# Single-residue changes in a minibinder against a Nocardia protein

The target is the plasmid replication, integration and excision activator from Nocardia.

Target sequence: MALKDVWFRPEFGEAFPMGLLLMGAVEPMTEFSRDRNAPKRQKVDLDDDGNGTGKRLWKGTVMDPSGMGAKNASFDVTFVADVAPVPSADALSPNVYPVVLEGLQIKPRVVGNGEFKSIGWYIRATGIVGDTSGAKQAPADVPSSRPARDGKAAA

Starting binder sequence: SNMSATELFKVLNEFIGANKFDEAEKLLERVFDDAKDPNDKGFKIYILQLMELLEEIEEDRKKQ

This is the structural model for those sequences.
């Protein structure tokens, strides 16, 4: 396994001690197509060799309050999940939600060109803590009996 | 560690923008040495990855 293939997997509070704010909704990541008539398909977590989870990819934009005023305080998170993660906390203001990310993974990358090259990152998560949208939905209980009636018609 | 991911990248990128690659490397070495590394989290590997990217950027500037 090459060094570049390893993800750092911190606890959320270690990486983001001030938490994160989700700006807007989590949206599907769609595949690029040169054919404007082709249906848009959502990207999945699989590389060309078939490595990956096969789960759908989603994008959310977040802001780290500890970096407020800095150019890099706002950034994208890629969610690897079967359904779009949904914030569970009340909004602080319209379309701004405090979130705690599940399954956090971080890997650095080079961004920019030439003299403007700098260090950025890839950030992935598998969900948002407290999300009840069905990302973790268990199967419904198996019925144990025939449907019951609430009452009887007269005679 | 108390250092946020954003704070580390900010300082590192300031050094890179100023061509202070020795200072950037010393920062990463200090963070690496100070870390308590539970190996299952990959933090020290993450710092080694940053060191490799720093070398890549420095090498590219020498080719300019």
């Amino acid at each position: 396994m090459a060094l570049k293939d390893v993800w750092f997997r911190p606890e959320f509070g270690e990486a983001f001690p001030m938490g994160l704010l989700l700006m807007g909704a989590v949206e599907p990541m769609t595949e690029f197509s040169r054919d404007r008539n082709a249906p848009k398909r959502q990207k999945v977590d699989l590389d060309d060799d078939g490595n990956g989870t096969g789960k759908r990819l989603w994008k959310g934009t977040v802001m780290d309050p500890s970096g407020m005023g800095a150019k890099n305080a706002s950034f994208d998170v890629t969610f690897v999940a079967d359904v779009a993660p949904v914030p569970s906390a009340d909004a602080l203001s319209p379309n701004v939600y405090p979130v705690v990310l599940e399954g956090l993974q971080i890997k650095p990358r080079v961004v920019g060109n030439g003299e403007f090259k700098s260090i950025g990152w890839y950030i992935r998560a598998t969900g948002i803590v407290g999300d009840t949208s069905g990302a973790k939905q268990a199967p419904a209980d198996v019925p144990s009996s025939r449907p019951a009636r609430d009452g009887k018609a007269a005679a | 560690s108390n250092m946020s991911a954003t704070e580390l990248f900010k300082v590192l990128n300031e050094f890179i923008g100023a061509n202070k690659f020795d200072e950037a490397e010393k920062l990463l070495e200090r963070v690496f040495d100070d870390a308590k590394d539970p190996n299952d989290k990959g933090f020290k590997i993450y710092i080694l990855q940053l060191m490799e990217l720093l070398e890549e950027i420095e090498e590219d500037r020498k080719k300019q």

All structures and binding outcomes described here are computational predictions, with no measurement behind them.

## Candidate 1: L53Y

L53Y, in the binder's third helix, underperforms the starting design in silico. Leu53 lies against target Pro108, Arg109, Val110 and Ile119. Tyrosine loses Ile119, and binder Ile57 loses Val110, suggesting that the ring is too bulky for this site. A new salt bridge from binder Glu56 to target Lys117 does not compensate, and the starting design remains the incumbent.

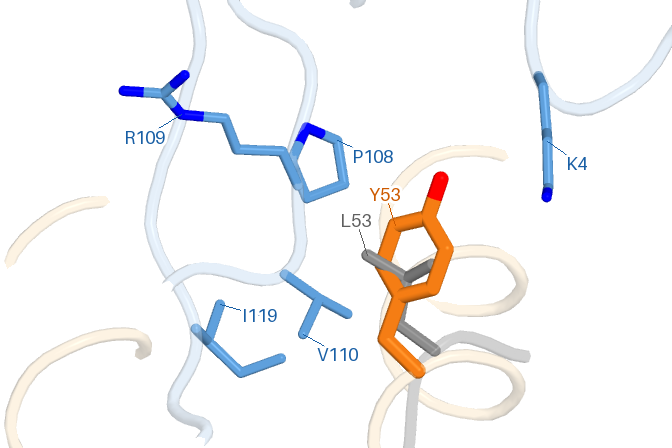
L53Y beside target Pro108, Arg109, Val110 and Ile119, with the old side chain gray, the new one orange and target residues blue. Throughout, dashed lines are the polar contacts of just the one model drawn; the discussion ignores those that don't recur across predictions.

## Candidate 2: Q49M

With Q49M, also in the third helix, the binder is predicted to bind more weakly. Gln49 hydrogen-bonds to the backbone of target Leu3 and Val6. Methionine keeps the contacts with target Leu3 and Pro108 and adds Lys4, but it has no amide to form those bonds, which probably explains the loss. Gln49 stays.

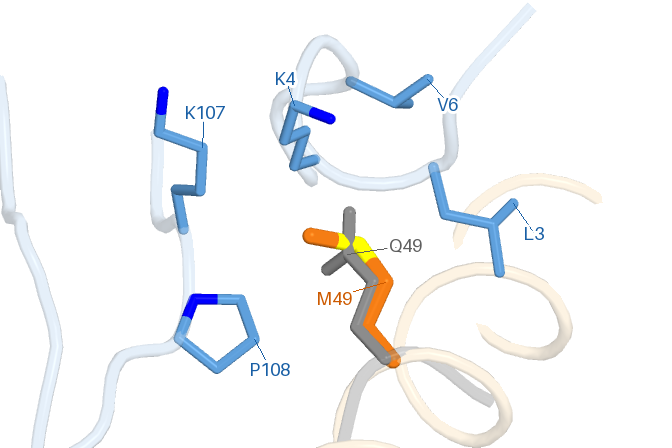
Q49M with target Leu3, Lys4, Val6, Lys107 and Pro108.

## Candidate 3: K41A

K41A, in a binder loop, performs on a par with the incumbent in silico. Lys41 makes a salt bridge to target Glu14 and a main-chain hydrogen bond with Arg9, whereas alanine holds no persistent contact. These interactions appear dispensable, perhaps because water competes well for exposed polar groups. The change is not kept.

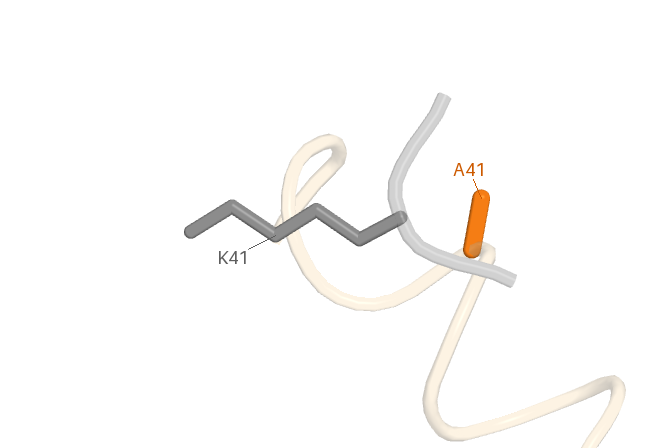
K41A, with the old binder overlaid on the new pose and no target residue near enough to draw.

## Candidate 4: I16L

Predicted binding is essentially unchanged by I16L, in the first helix. Binder Ile16 only grazes target Lys117 and Ile119, while leucine rests more fully on Ile119. Exchanging these similar hydrophobic residues seems to matter little here, and the incumbent stands.

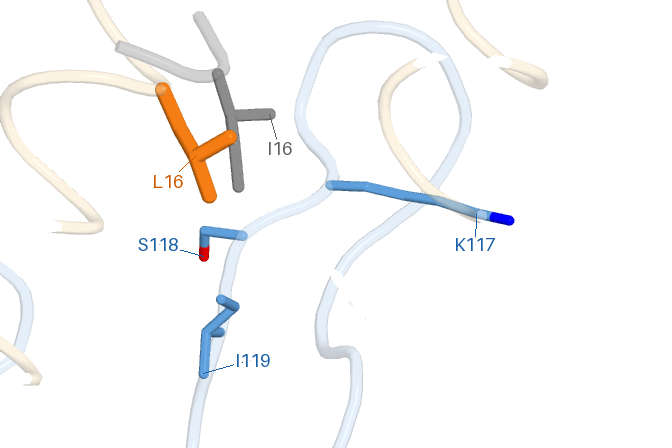
I16L with target Lys117, Ser118 and Ile119.

## Candidate 5: A5P

A5P, near the start of the first helix, outperforms the incumbent in silico. Binder Ala5 touches target Trp121 and shares a main-chain hydrogen bond with Ala15. Proline gives up both and lies against target Phe8 and Ala15. A helix's first turn accommodates proline well, and the added nonpolar contact with Phe8 may explain the gain.

Binder Thr6 also gains a hydrogen bond to the target Ala15 backbone, but it does so with L53Y, K41A and I16L too, making this an unlikely cause. A5P is carried forward.

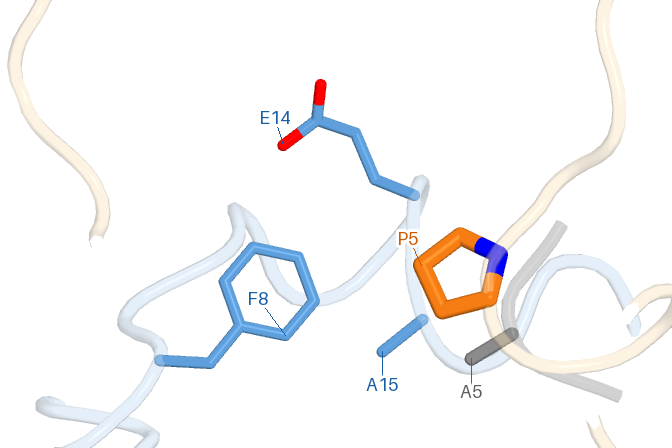
A5P with target Phe8, Glu14 and Ala15, the old binder overlaid on the new pose.

## Candidate 6: Q49V

The Q49V candidate is predicted to bind more weakly than the incumbent. Like methionine, valine contacts target Leu3, Lys4 and Pro108 but cannot reproduce glutamine's hydrogen bonds to the Leu3 and Val6 backbone. Binder Glu56 gains a salt bridge to target Lys4, while binder Ile45 loses Leu3 and binder Lys41 loses Phe8 and Arg9. Both replacements point to the amide as the useful feature, and Gln49 is retained.

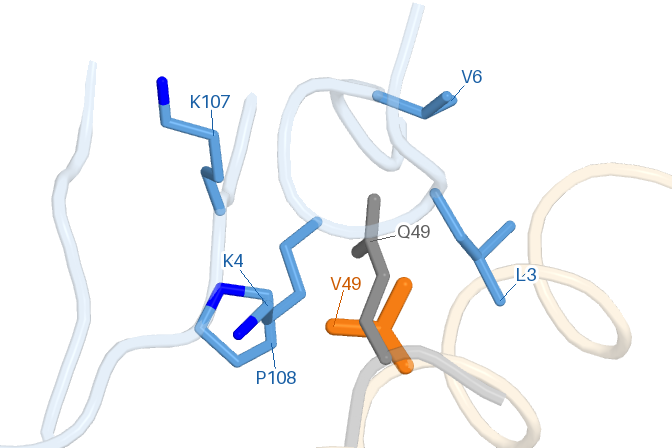
Q49V with target Leu3, Lys4, Val6, Lys107 and Pro108.

## Candidate 7: K41R

K41R leaves performance in silico about level. Arginine preserves the positive charge, the salt bridge to target Glu14 and the main-chain bond with Arg9, and trades side-chain contact with Phe8 for contact with Arg9. Such similar chemistry is consistent with the similar result, and the binder keeps Lys41.

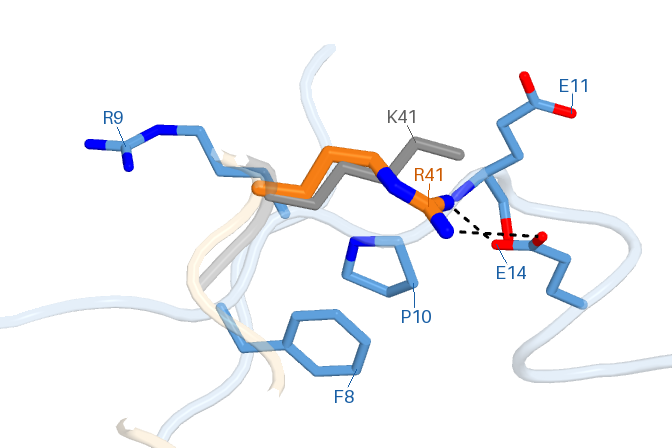
K41R with target Phe8, Arg9, Pro10, Glu11 and Glu14.

## Candidate 8: I57S

I57S, late in the third helix, underperforms by a wide margin in silico. Binder Ile57 covers target Val110, Lys117 and Ser118, whereas the small, polar serine maintains no contact. The penalty suggests that this patch needs a substantial hydrophobic side chain. The change is discarded.

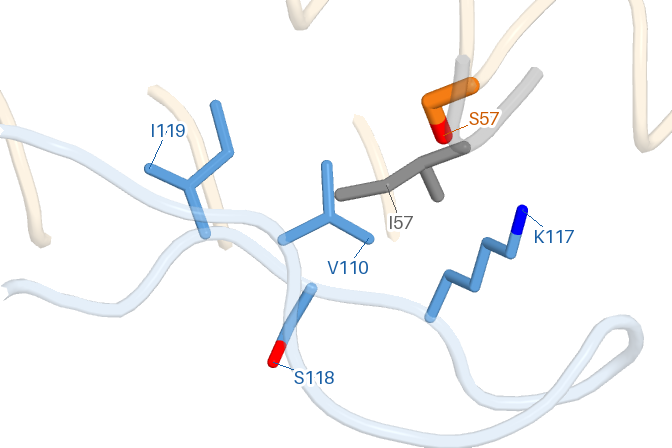
I57S with target Val110, Lys117, Ser118 and Ile119.

## Candidate 9: R61W

With R61W, near the binder's C terminus, predicted binding is comparable to the incumbent's. Arg61 hydrogen-bonds to the backbone of target Glu115 and Lys117. Tryptophan finds no lasting partner, although binder Gln64 now touches target Gly114. The bonds to this target loop seem to contribute little, and the incumbent is unchanged.

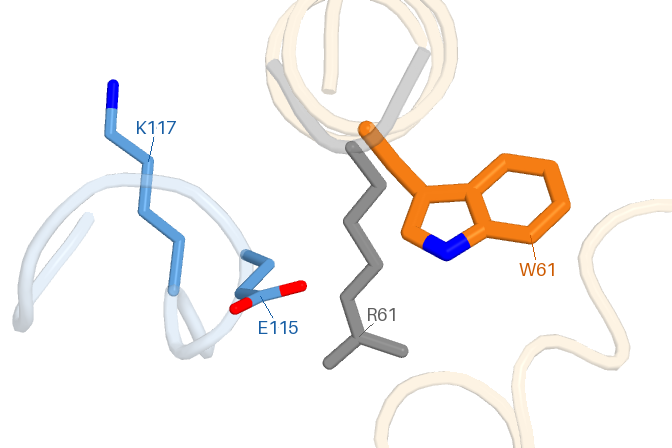
R61W with target Glu115 and Lys117.

## Candidate 10: F9V

For F9V, in the first helix, the binder is predicted to bind far more weakly. Phe9 lies across the target strand at Ile119, Gly120 and Trp121. With valine, the complex cannot be modelled reliably, so no new contacts can be assigned. Glycine's lack of a side chain leaves room that valine is probably too short to fill. The change is dropped.

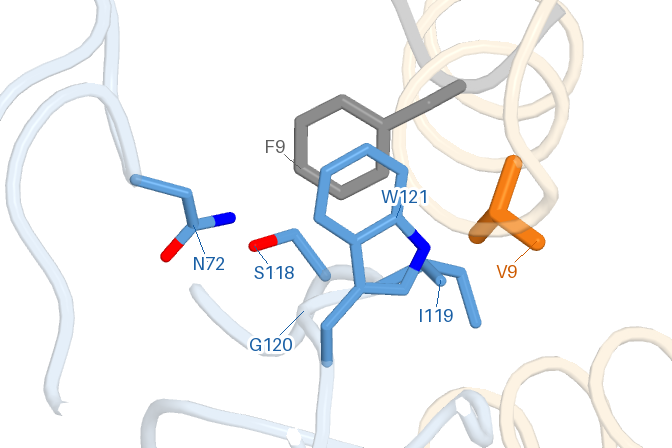
F9V overlaid on the earlier design's pose, with target Asn72, Ile119, Gly120 and Trp121.

## Candidate 11: T6F

T6F, in the first helix, matches the incumbent in silico. Binder Thr6 hydrogen-bonds to the backbone of target Ala15. Phenylalanine replaces that bond with nonpolar contacts to target Ala15, Phe16, Ile106, Trp121 and Ile123, and binder Tyr46 gains Ile106. The contacts do not explain why this broader coverage brings no benefit. Thr6 stays.

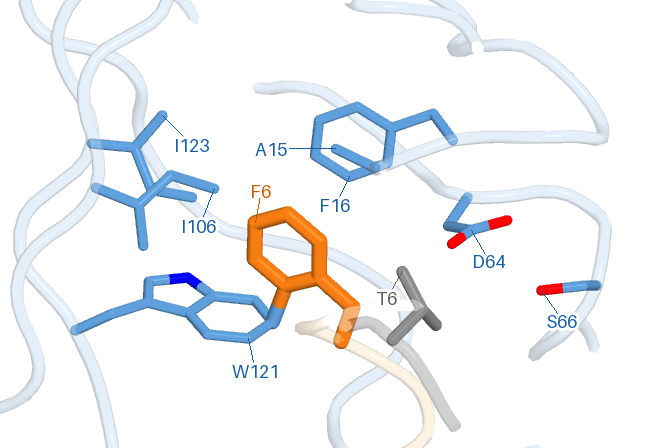
T6F with target Ala15, Phe16, Ile106, Trp121 and Ile123.

## Candidate 12: F9M

The F9M candidate is predicted to bind more tightly than the incumbent. Methionine touches the same target residues as phenylalanine, Ile119, Gly120 and Trp121, so the contacts alone do not account for the gain. Its long, flexible side chain may follow the strand more closely than a rigid ring while keeping the reach that valine lacks. F9M joins A5P in the incumbent.

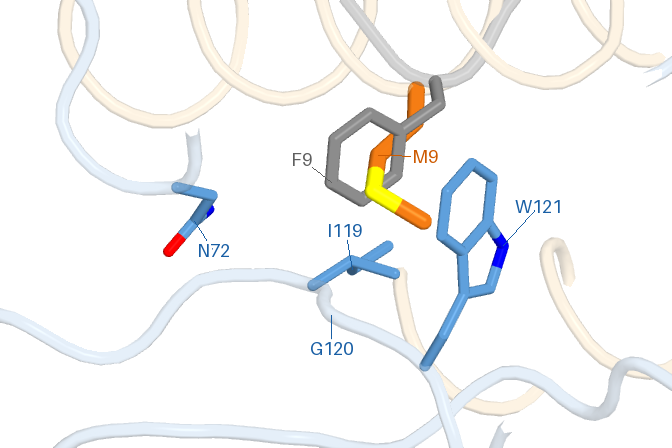
F9M with target Asn72, Ile119, Gly120 and Trp121.

## Candidate 13: K10H

K10H, in the first helix, makes no appreciable difference in silico. Binder Lys10 has no regular target partner, and histidine only brushes target Ala70. The position appears peripheral to the interface, and the change is not adopted.

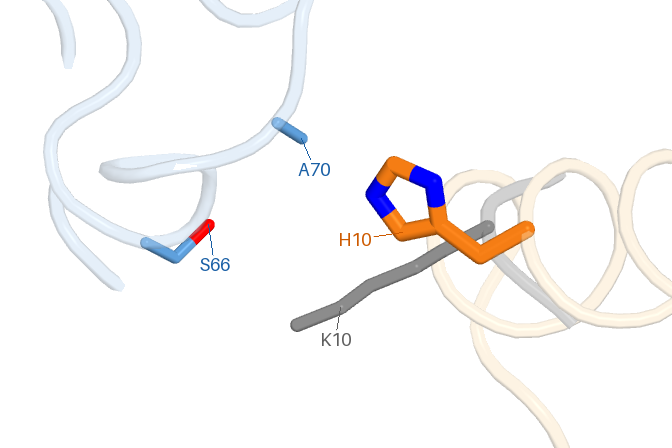
K10H with target Ser66 and Ala70.

## Candidate 14: P5L

Binding is predicted to be much the same with P5L. Leucine keeps proline's contacts with target Phe8 and Ala15, and restores the Trp121 contact and the main-chain bond to Ala15 seen with alanine. Binder Thr6 also touches target Asp64. The tie suggests that reaching Phe8, as both residues do, matters more than proline's rigidity. Pro5 remains.

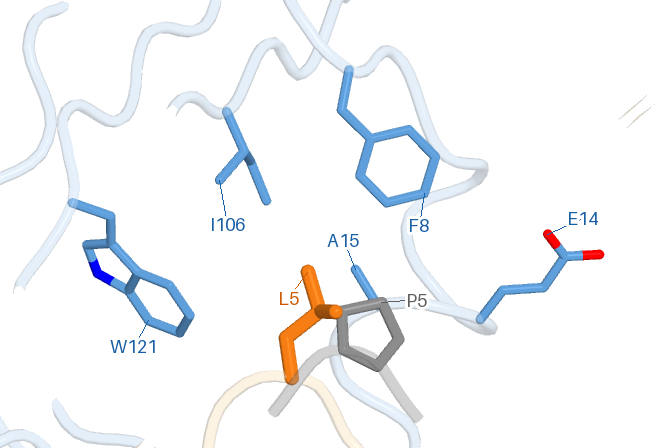
P5L with target Phe8, Glu14, Ala15, Ile106 and Trp121.

## Candidate 15: K41R

K41R, now in the binder carrying Met9, is again level with the incumbent in silico. Lysine and arginine both touch target Phe8, share a main-chain bond with Arg9 and pair with Glu14. The two appear interchangeable, and Lys41 is kept.

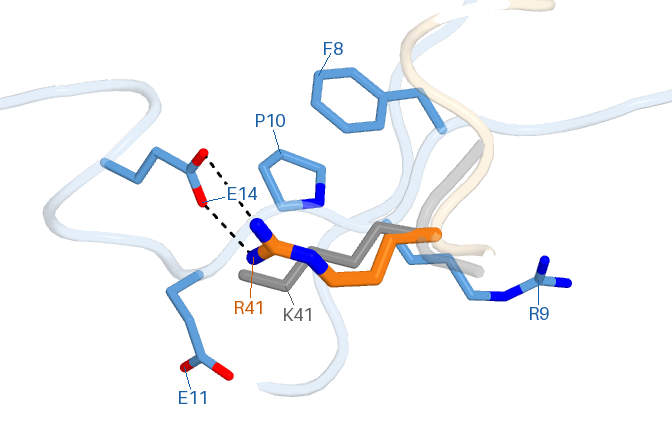
K41R with target Phe8, Arg9, Pro10, Glu11 and Glu14.

## Candidate 16: L53V

L53V outperforms the incumbent in silico. Valine retains leucine's contacts with target Pro108, Arg109, Val110 and Ile119. Elsewhere, binder Leu12 gains target Ile119, binder Gln49 gains Lys107, and the side chain of binder Lys41 reaches Arg9. A smaller residue may let the helices settle closer to the target, which would also fit the poorer result with tyrosine. L53V is carried forward.

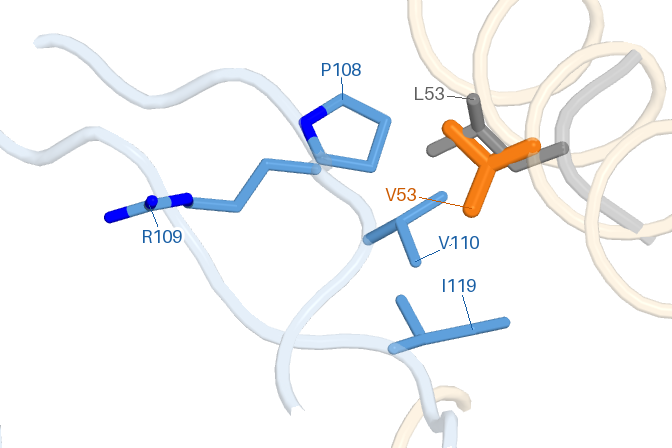
L53V with target Pro108, Arg109, Val110 and Ile119.

## Final design: A5P, F9M and L53V

The best design overall combines A5P, F9M and L53V. It is predicted to bind far more tightly than the starting design, and its interface is modelled with confidence.

Final binder sequence: SNMSPTELMKVLNEFIGANKFDEAEKLLERVFDDAKDPNDKGFKIYILQLMEVLEEIEEDRKKQ

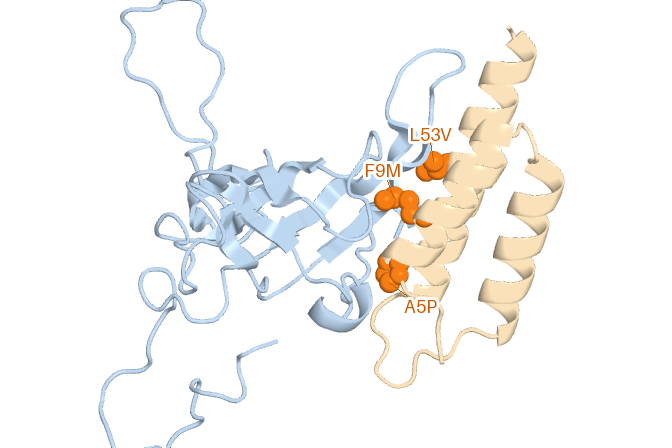
The final complex, with the target pale blue, the binder pale orange and side chains that differ from the start as orange spheres.

## What the predictions favor against this target

The predictions favor well-fitted hydrophobic side chains over the target strands spanning Ile106 to Val110 and Ser118 to Trp121. Binder position 9 needs length, with methionine preferred to phenylalanine and valine very poorly tolerated. Position 53 prefers compact valine to leucine, and leucine to tyrosine. Position 57 does far better with isoleucine than with serine. At position 5, proline or leucine reaches target Phe8.

Among the polar residues varied, binder Gln49 matters most, apparently because its amide bonds to the target backbone at Leu3 and Val6. Binder Asn13 similarly bonds to the target Ile119 backbone, and binder Phe43, Ile45 and Tyr46 cover the target surface formed by Leu3, Val6, Phe8 and Pro108, although these positions are untested. Binder positions 6, 10, 16, 41 and 61 tolerate the changes tried without gaining from them.

The predictions argue against a short side chain at binder position 9, a bulky ring at 53, a small polar residue at 57 and a nonpolar replacement for Gln49.